Engineer: The target is a DUF4406 domain-containing protein from Treponema phagedenis: MKLYISGGITNVPDYKTQFKAAERKLTESGYTVINPADFEFTEGATYDEKMRFDLMQLLGCDGVALLGGWEKSKGANIEASTALKVGIPVYDVDYWLVNGKKERDEVGA

The starting design is a 91-residue minibinder: SEKILSKKLLKKLMKLAKEVAKQGESIEATIEDDNGNPVKAFVQLSKDGKSVFIVILNSTVIYEDGKLYVIRDEKVFEVDENLEEVEVEIQ

A model of the two together, with the target as the first chain:
């Protein structure tokens, strides 16, 4: 199961740390993770170009993992709303972590 | 794990979950918190139709079989008759 991490970047000084911490926990829980905080764009890439690329990666995922503070992020809201409208499940990171523990126990059955 | 969702908000979430379960459609919603501030929620019906999931305020709230559960800090809490959160084991 592949998860896209969605959360605030603008005006979040330690956003990369927040995204990386979530990636580590989700990976340890057995998910494949797309971490958009690690995307590198050519100099001069616009907000719209970055947002479109991010959405393309999200649409290839099986779920969206929302970071704390997502409600205040324009980009995270666009990502979550898009996922919801196309039937990609959207939950916070803690849900996915609880689900990962449960599914690890059940998949062995 | 610090409780984030007030009893008044939990009542609103249960009502919203019941409405979504009845209508059978996932929605985006904005609800009013205790201070009158808008709070966005994503409300999703499970694939089997048995549960409603609400993502709100860094929490996932689950409505299933007439009960509410809250997932926070990698823990599961059951919401009792007094709208108190009681930690339960992950199953």
């Amino acid at each position: 199961m592949k998860l896209y991490i969605s959360g605030g970047i603008t005006n979040v000084p330690d956003y990369k740390t927040q995204f990386k911490a979530a990636e580590r926990k989700l990976t340890e829980s057995g998910y494949t993770v797309i971490n958009p905080a690690d995307f590198e764009f050519t100099e001069g890439a616009t907000y719209d170009e970055k947002m479109r690329f991010d959405l393309m990666q999200l649409l290839g995922c099986d779920g969206v993992a929302l970071l704390g503070g997502w409600e205040k992020s324009k980009g995270a809201n666009i990502e979550a709303s898009t996922a919801l409208k196309v039937g990609i499940p959207v939950y916070d990171v803690d849900y996915w972590l609880v689900n990962g523990k449960k599914e690890r126990d059940e998949v062995g059955a | 794990s610090e409780k984030i969702l007030s009893k008044k908000l939990l009542k609103k979430l249960m009502k919203l979950a019941k409405e979504v379960a009845k209508q059978g459609e996932s929605i985006e919603a904005t609800i009013e918190d205790d201070n009158g501030n808008p709070v966005k929620a994503f409300v999703q019906l499970s694939k089997d139709g048995k549960s409603v999931f609400i993502v709100i305020l860094n929490s996932t709230v689950i409505y299933e079989d007439g009960k509410l559960y809250v997932i926070r800090d990698e823990k599961v809490f059951e919401v009792d008759e007094n709208l108190e959160e009681v930690e339960v084991e992950i199953q």

Where do they meet?

Analyst: The binder's strands lie across a target surface that includes Trp70, Leu84, the strand from Val90 to Asp92, and a helix bearing Asp94, Tyr95 and Val98. All structures and binding effects here are computed predictions, not measurements.

Engineer: The first round changes binder Val55 to Thr and Ile71 to Val. Val55 rests on target Tyr91, and Ile71 on target Asp94, Tyr95 and Val98. What happens?

Analyst: Predicted binding is improved, so this becomes the parent, the design that further mutations build on. Thr55 hydrogen-bonds to the backbone of target Val90, while Val71 keeps target Tyr95 and Val98. Adding a hydroxyl at about valine's size may suit that strand, though either mutation could be responsible.

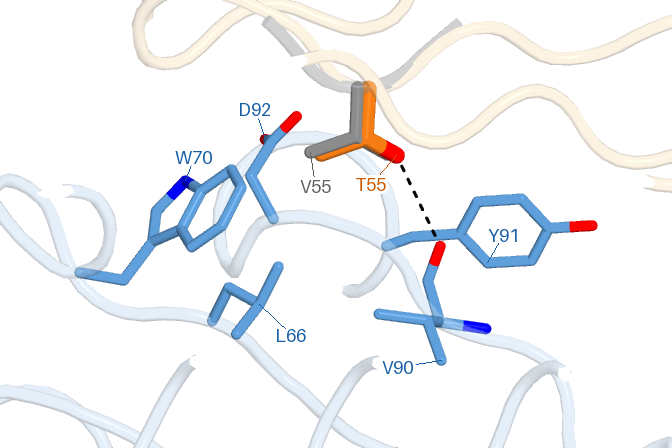
Binder Val55 to Thr, with the old side chain gray, the new one orange, and target residues, including Val90 and Tyr91, blue. Each close-up shows one of several predicted models, with close polar atoms joined by dashes; the text goes by what most predictions agree on, which may be fewer bonds.

Engineer: Binder Glu74, in a loop, forms a salt bridge with target Lys25, touches Leu97 and sits near the like-charged Asp94. What about Glu74 to Lys?

Analyst: It is predicted to diminish binding, and the parent stays. Lys74 keeps only target Leu97. The likely cost is giving up a salt bridge with no new contact in exchange.

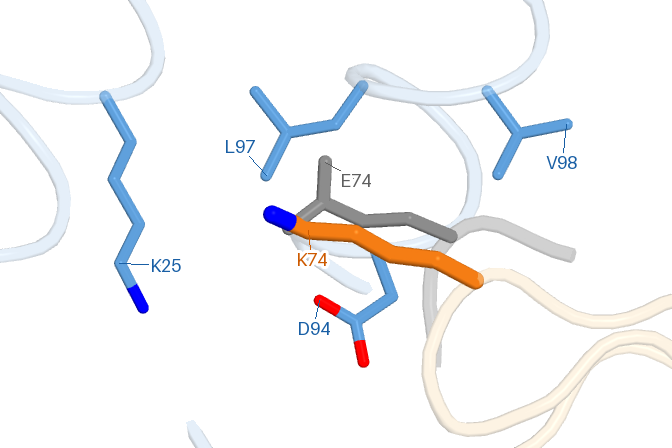
Binder Glu74 to Lys, with target Lys25, Asp94, Leu97 and Val98.

Engineer: How about binder Glu28 to Val with Asn58 to Gln? Glu28, on the first strand, hydrogen-bonds to target Ser81, and loop residue Asn58 grazes target Gly68, Gly69, Asp92 and Asp94.

Analyst: Predicted affinity is lower, so neither is kept. Val28 has no lasting target contact and Gln58 remains peripheral, although binder Phe42 picks up target Val90. The missing hydrogen bond is a plausible cause, but the pair doesn't isolate it.

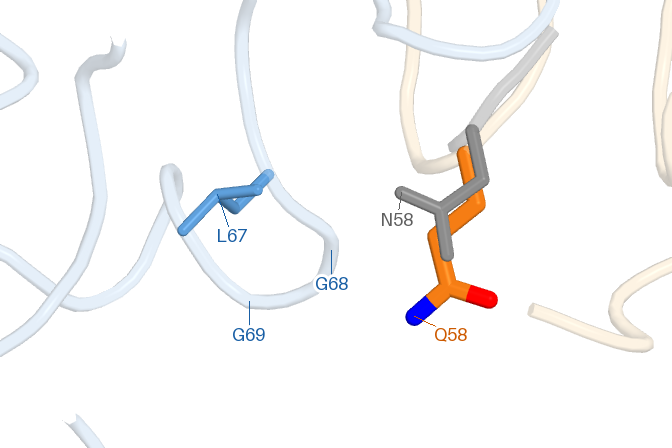
Binder Asn58 to Gln, with target Leu67, Gly68 and Gly69.

Engineer: Back at the binder glutamate that pairs with target Lys25 and touches Leu97, what does Glu74 to His do?

Analyst: This is expected to be a weaker binder than the parent, and it is dropped. His74 still meets target Leu97, but as with lysine, nothing seems to compensate for the salt bridge.

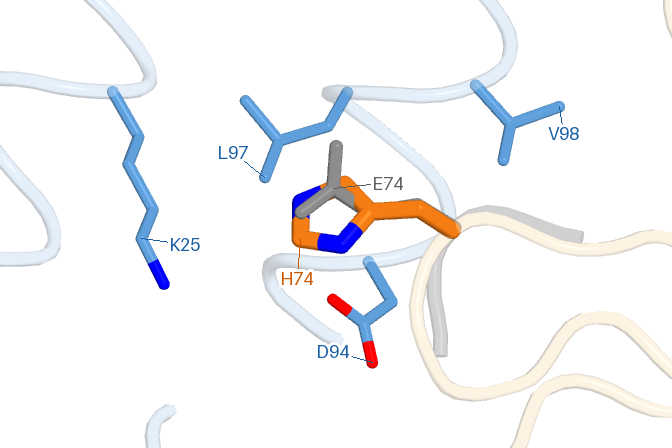
Binder Glu74 to His, with target Lys25, Asp94, Leu97 and Val98.

Engineer: Next come binder Ser26 to Asn and Phe53 to Asp. Ser26 touches target Leu84 from a loop, and Phe53, on the third strand, lies against target Tyr91 and Tyr95.

Analyst: The pair is predicted to boost binding, and both enter the parent. Asn26 stays on target Leu84. Asp53 gives up target Tyr95 but both touches and hydrogen-bonds to Tyr91, which binder Gln44 and Thr60 now also contact. A carboxylate is a good partner for a tyrosine hydroxyl, and its smaller size may let neighbours close in, though Asn26 could contribute too.

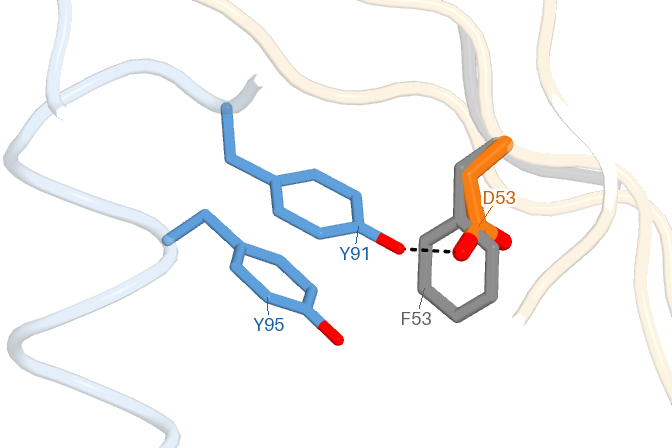
Binder Phe53 to Asp, with target Tyr91 and Tyr95.

Engineer: What of binder Asp53 to Met with Thr60 to Tyr? Asp53 bonds to target Tyr91. Thr60, on the fourth strand, touches target Tyr91 and Tyr95 and hydrogen-bonds to Asp92 through both backbone and side chain.

Analyst: Predicted binding is sharply reduced, and the parent stands. The variant cannot be placed reliably, so its contacts are unknown. Methionine lacks the carboxylate and tyrosine may be too bulky for threonine's place; either could matter.

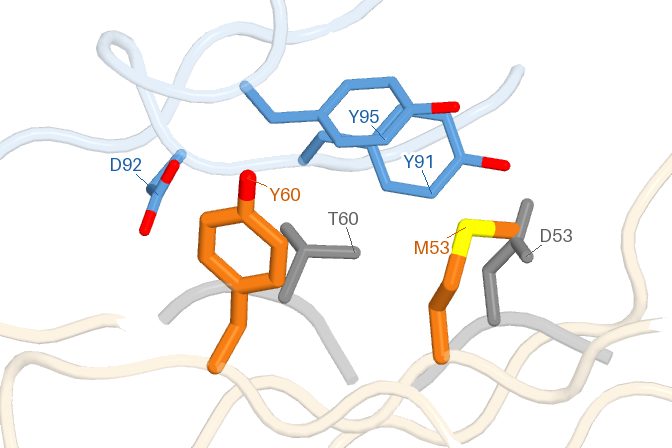
Binder Thr60 to Tyr and Asp53 to Met, with target Tyr91, Asp92 and Tyr95.

Engineer: And binder Ile27 to Trp with Gln44 to Ile? Ile27 only brushes target Leu84. Gln44, on the second strand, lies against target Leu84, Val90 and Tyr91 and hydrogen-bonds to Val90's backbone.

Analyst: Predicted affinity is far lower, and both are discarded. Trp27 is just as marginal, while Ile44 retains target Leu84 and Tyr91 but loses Val90 entirely. Isoleucine's side chain cannot hydrogen-bond, which may explain it, although tryptophan's bulk could also play a part.

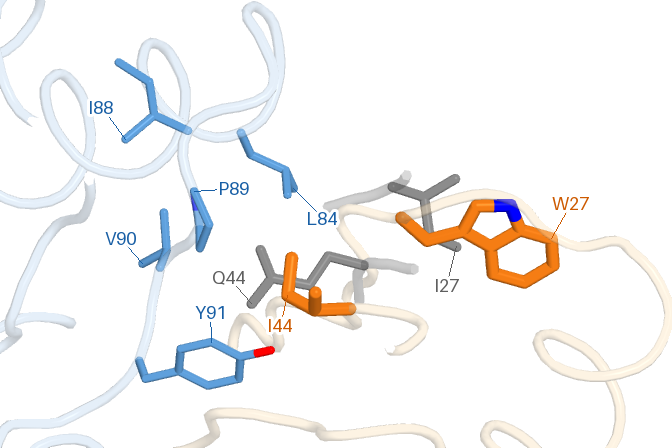
Binder Gln44 to Ile and Ile27 to Trp, with target Leu84, Val90 and Tyr91.

Engineer: In the current parent, binder Glu74 pairs with target Lys101, still touching Leu97 and sitting near Asp94. How does Glu74 to Val fare?

Analyst: It is expected to be a stronger binder and becomes the parent. Val74 nestles against target Asp94, Leu97 and Val98. Like lysine and histidine, it gives up the salt bridge and removes a negative charge near Asp94, so its broader packing on the helix is probably the difference.

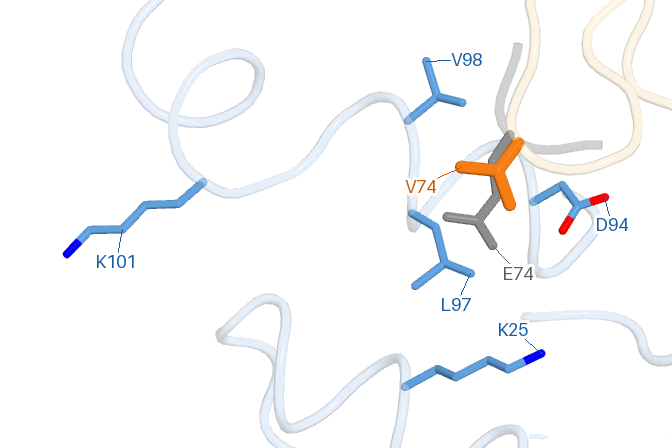
Binder Glu74 to Val, with target Asp94, Leu97, Val98 and Lys101.

Engineer: Binder Lys40, on the second strand, hydrogen-bonds to target Asn77, as binder Asp53 does to target Tyr91. What follows from Lys40 to Thr with Asp53 to Glu?

Analyst: Together they are predicted to diminish binding greatly, so the parent is retained. Thr40 touches target Trp70 but has no bond to Asn77. Glu53 bonds to target Tyr91 and Tyr95, and binder Ser59 gains a backbone bond to target Asp92, yet binder Thr60 leaves Tyr91. The losses may outweigh the new bonds.

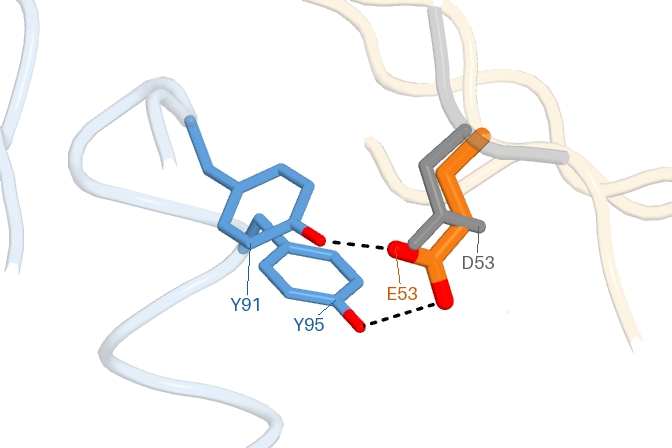
Binder Asp53 to Glu, with target Tyr91 and Tyr95.

Engineer: Take binder Leu5 to Val with Glu28 to Met. Leu5, in a loop, has no persistent target contact, and Glu28 bonds to target Ser81.

Analyst: Predicted binding is reduced, and neither carries forward. Val5 makes no steady contact either, and Met28 touches target Ser81 without a hydrogen bond. That again suggests the serine prefers a polar partner, though an indirect effect of Val5 is possible.

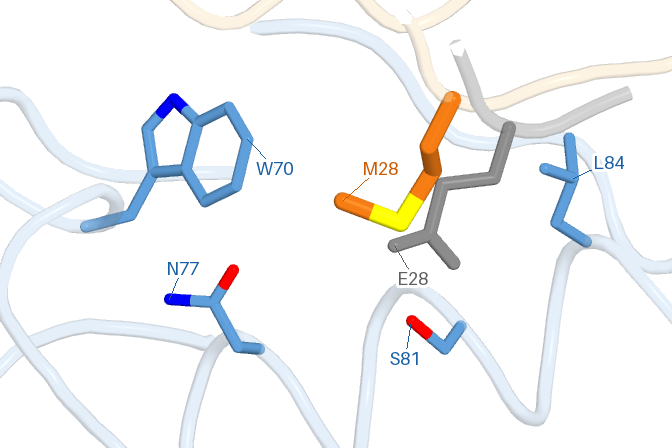
Binder Glu28 to Met, with target Trp70, Asn77, Ser81 and Leu84.

Engineer: Binder loop residue Asp73 makes a backbone hydrogen bond to target Asp94, with their negative charges close together. What about Asp73 to Lys?

Analyst: That is expected to be a much weaker binder, and it is set aside. No dependable bound arrangement emerges. Charge alone would favor lysine, so the contacts don't explain this; perhaps aspartate helps shape the loop.

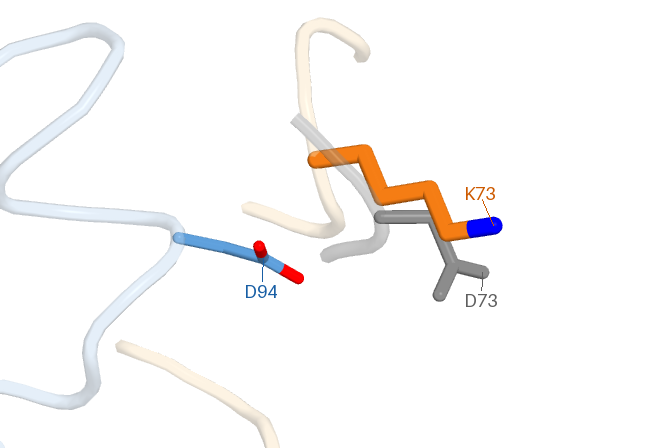
Binder Asp73 to Lys, with target Asp94.

Engineer: Binder Gln44 now touches target Leu84 and Val90 and still bonds to Val90's backbone. What does Gln44 to Ser do alone?

Analyst: Predicted affinity is much lower, so glutamine stays. The variant's position on the target is uncertain. Serine is polar but probably too short to reach that backbone while covering target Leu84.

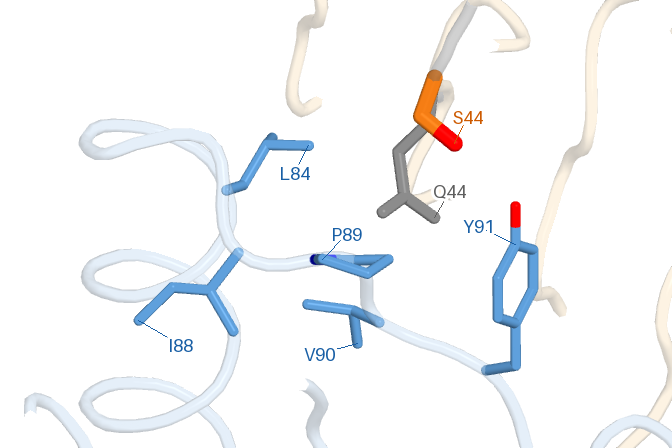
Binder Gln44 to Ser, laid onto the parent's pose, with target Leu84, Val90 and Tyr91.

Engineer: And binder Gln44 to Met with Asp53 to Glu, replacing the residues that bond to target Val90 and Tyr91?

Analyst: Predicted binding is greatly reduced, with no trustworthy placement, and the parent holds. Methionine has roughly glutamine's reach but no amide, which fits a need for both length and hydrogen bonding. Glu53 may share the blame.

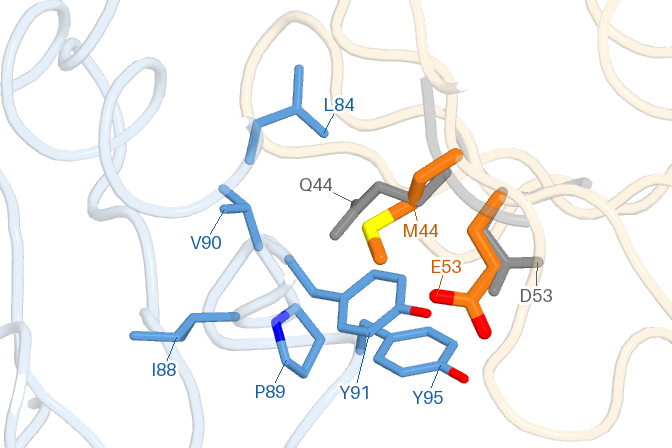
Binder Gln44 to Met and Asp53 to Glu, laid onto the parent's pose, with target Leu84, Val90, Tyr91 and Tyr95.

Engineer: Binder Phe42, on the second strand, sits among target Leu66, Trp70, Ala80 and Leu84. How does Phe42 to Lys turn out?

Analyst: It is predicted to diminish binding severely and is not kept. The modelled complex is too uncertain to give contacts. Lysine would replace an aromatic ring with a charge in a hydrophobic patch, where shedding water is likely to be costly.

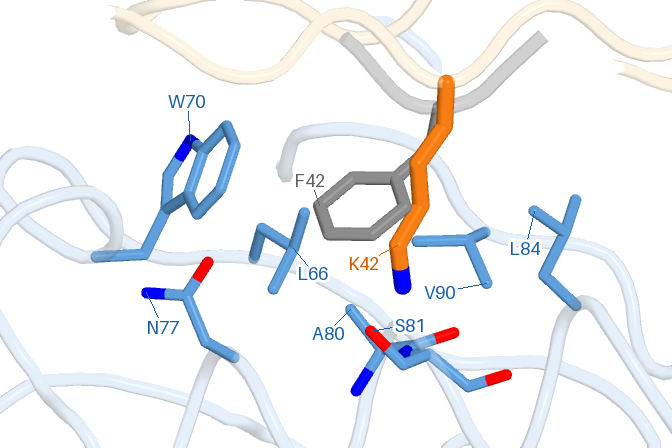
Binder Phe42 to Lys, laid onto the parent's pose, with target Leu66, Trp70, Ala80 and Leu84.

Engineer: What about binder Lys40 to Val with Asp53 to Tyr? The old residues hydrogen-bond to target Asn77 and Tyr91, respectively.

Analyst: A far weaker binder is expected, and both are dropped. Val40 leans on target Trp70 and Tyr53 on target Tyr91 and Tyr95, but both hydrogen bonds disappear, and binder Thr55 and Thr60 lose contact with Tyr91. A larger residue at 53 may crowd those neighbours, though the change at 40 clouds that reading.

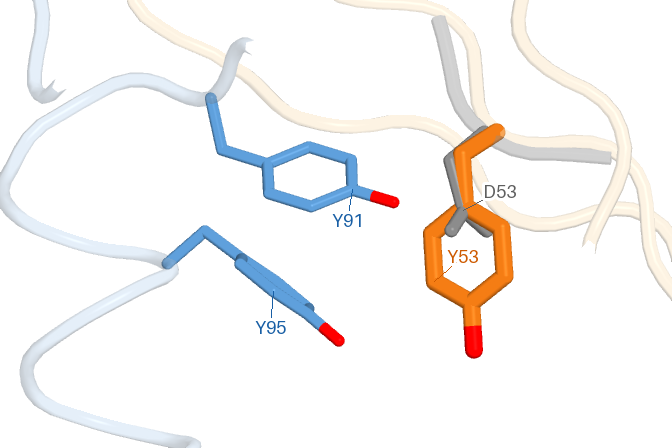
Binder Asp53 to Tyr, with target Tyr91 and Tyr95.

Engineer: Consider binder Val43 to Leu with Thr60 to Lys. Val43 skims target Leu84, while Thr60 rests on target Tyr91 and Tyr95 and bonds to Asp92.

Analyst: Predicted affinity is far lower, leaving the parent in place. There is no reliable pose to inspect. Losing threonine's compact shape and hydroxyl seems the likelier cause, but Leu43 cannot be excluded.

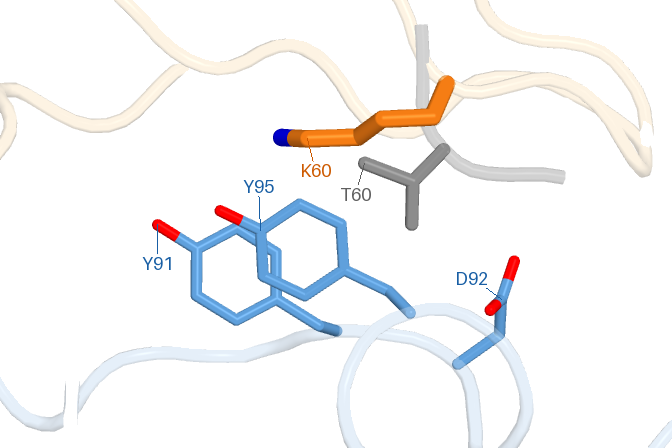
Binder Thr60 to Lys, with target Tyr91, Asp92 and Tyr95.

Engineer: Binder Ile62, on the fourth strand, hardly reaches target Tyr95. What does Ile62 to Lys bring?

Analyst: Predicted binding is essentially unchanged, so the parent stays. Lys62 hydrogen-bonds to target Tyr95, and the backbone bond to target Asp92 passes from binder Thr60 to Ser59. A hydrogen bond at the rim may add little because water competes for it.

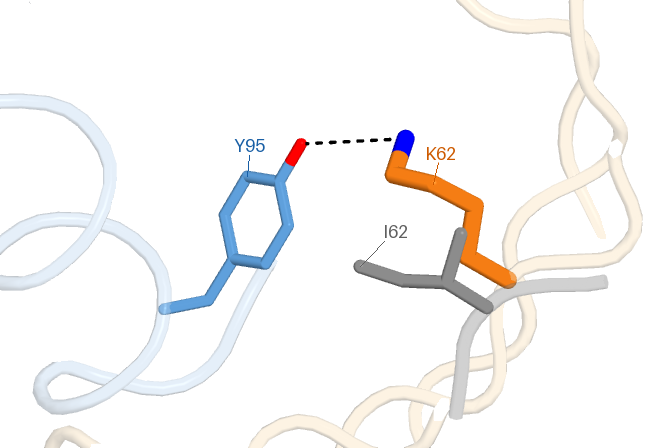
Binder Ile62 to Lys, with target Tyr95.

Engineer: Which design comes out best overall?

Analyst: The one carrying Ser26 to Asn, Phe53 to Asp, Val55 to Thr, Ile71 to Val and Glu74 to Val. Its predicted binding is greatly improved over the start, and its interface is modelled with confidence: SEKILSKKLLKKLMKLAKEVAKQGENIEATIEDDNGNPVKAFVQLSKDGKSVDITILNSTVIYEDGKLYVVRDVKVFEVDENLEEVEVEIQ

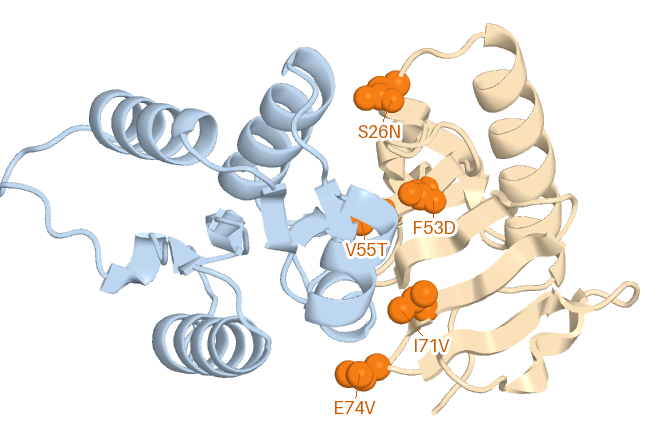
The final complex, with the target pale blue, the binder pale orange, and side chains that differ from the start as orange spheres.

Engineer: So what does this target want from a binder?

Analyst: The predictions favor binder Phe42 in the hydrophobic patch around target Trp70, and binder Gln44 reaching the backbone of target Val90. Beside the target's Asp94 helix, they favor keeping binder Asp73 and placing a compact hydrophobic residue, valine, at 74. Single mutations support each of these.

Paired mutations give less certain support to small polar binder residues, Asp53, Thr55 and Thr60, around target Tyr91 and its strand, and to binder Glu28 and Lys40 as hydrogen-bond partners for target Ser81 and Asn77.

On the binder, the predictions disfavor lysine at 42, 73 or 74, histidine at 74, a short or nonpolar residue at 44, and probably extra bulk at 53 or 60. They generally favor preserving the side-chain hydrogen bonds from the binder's strands over trading them for hydrophobic contact.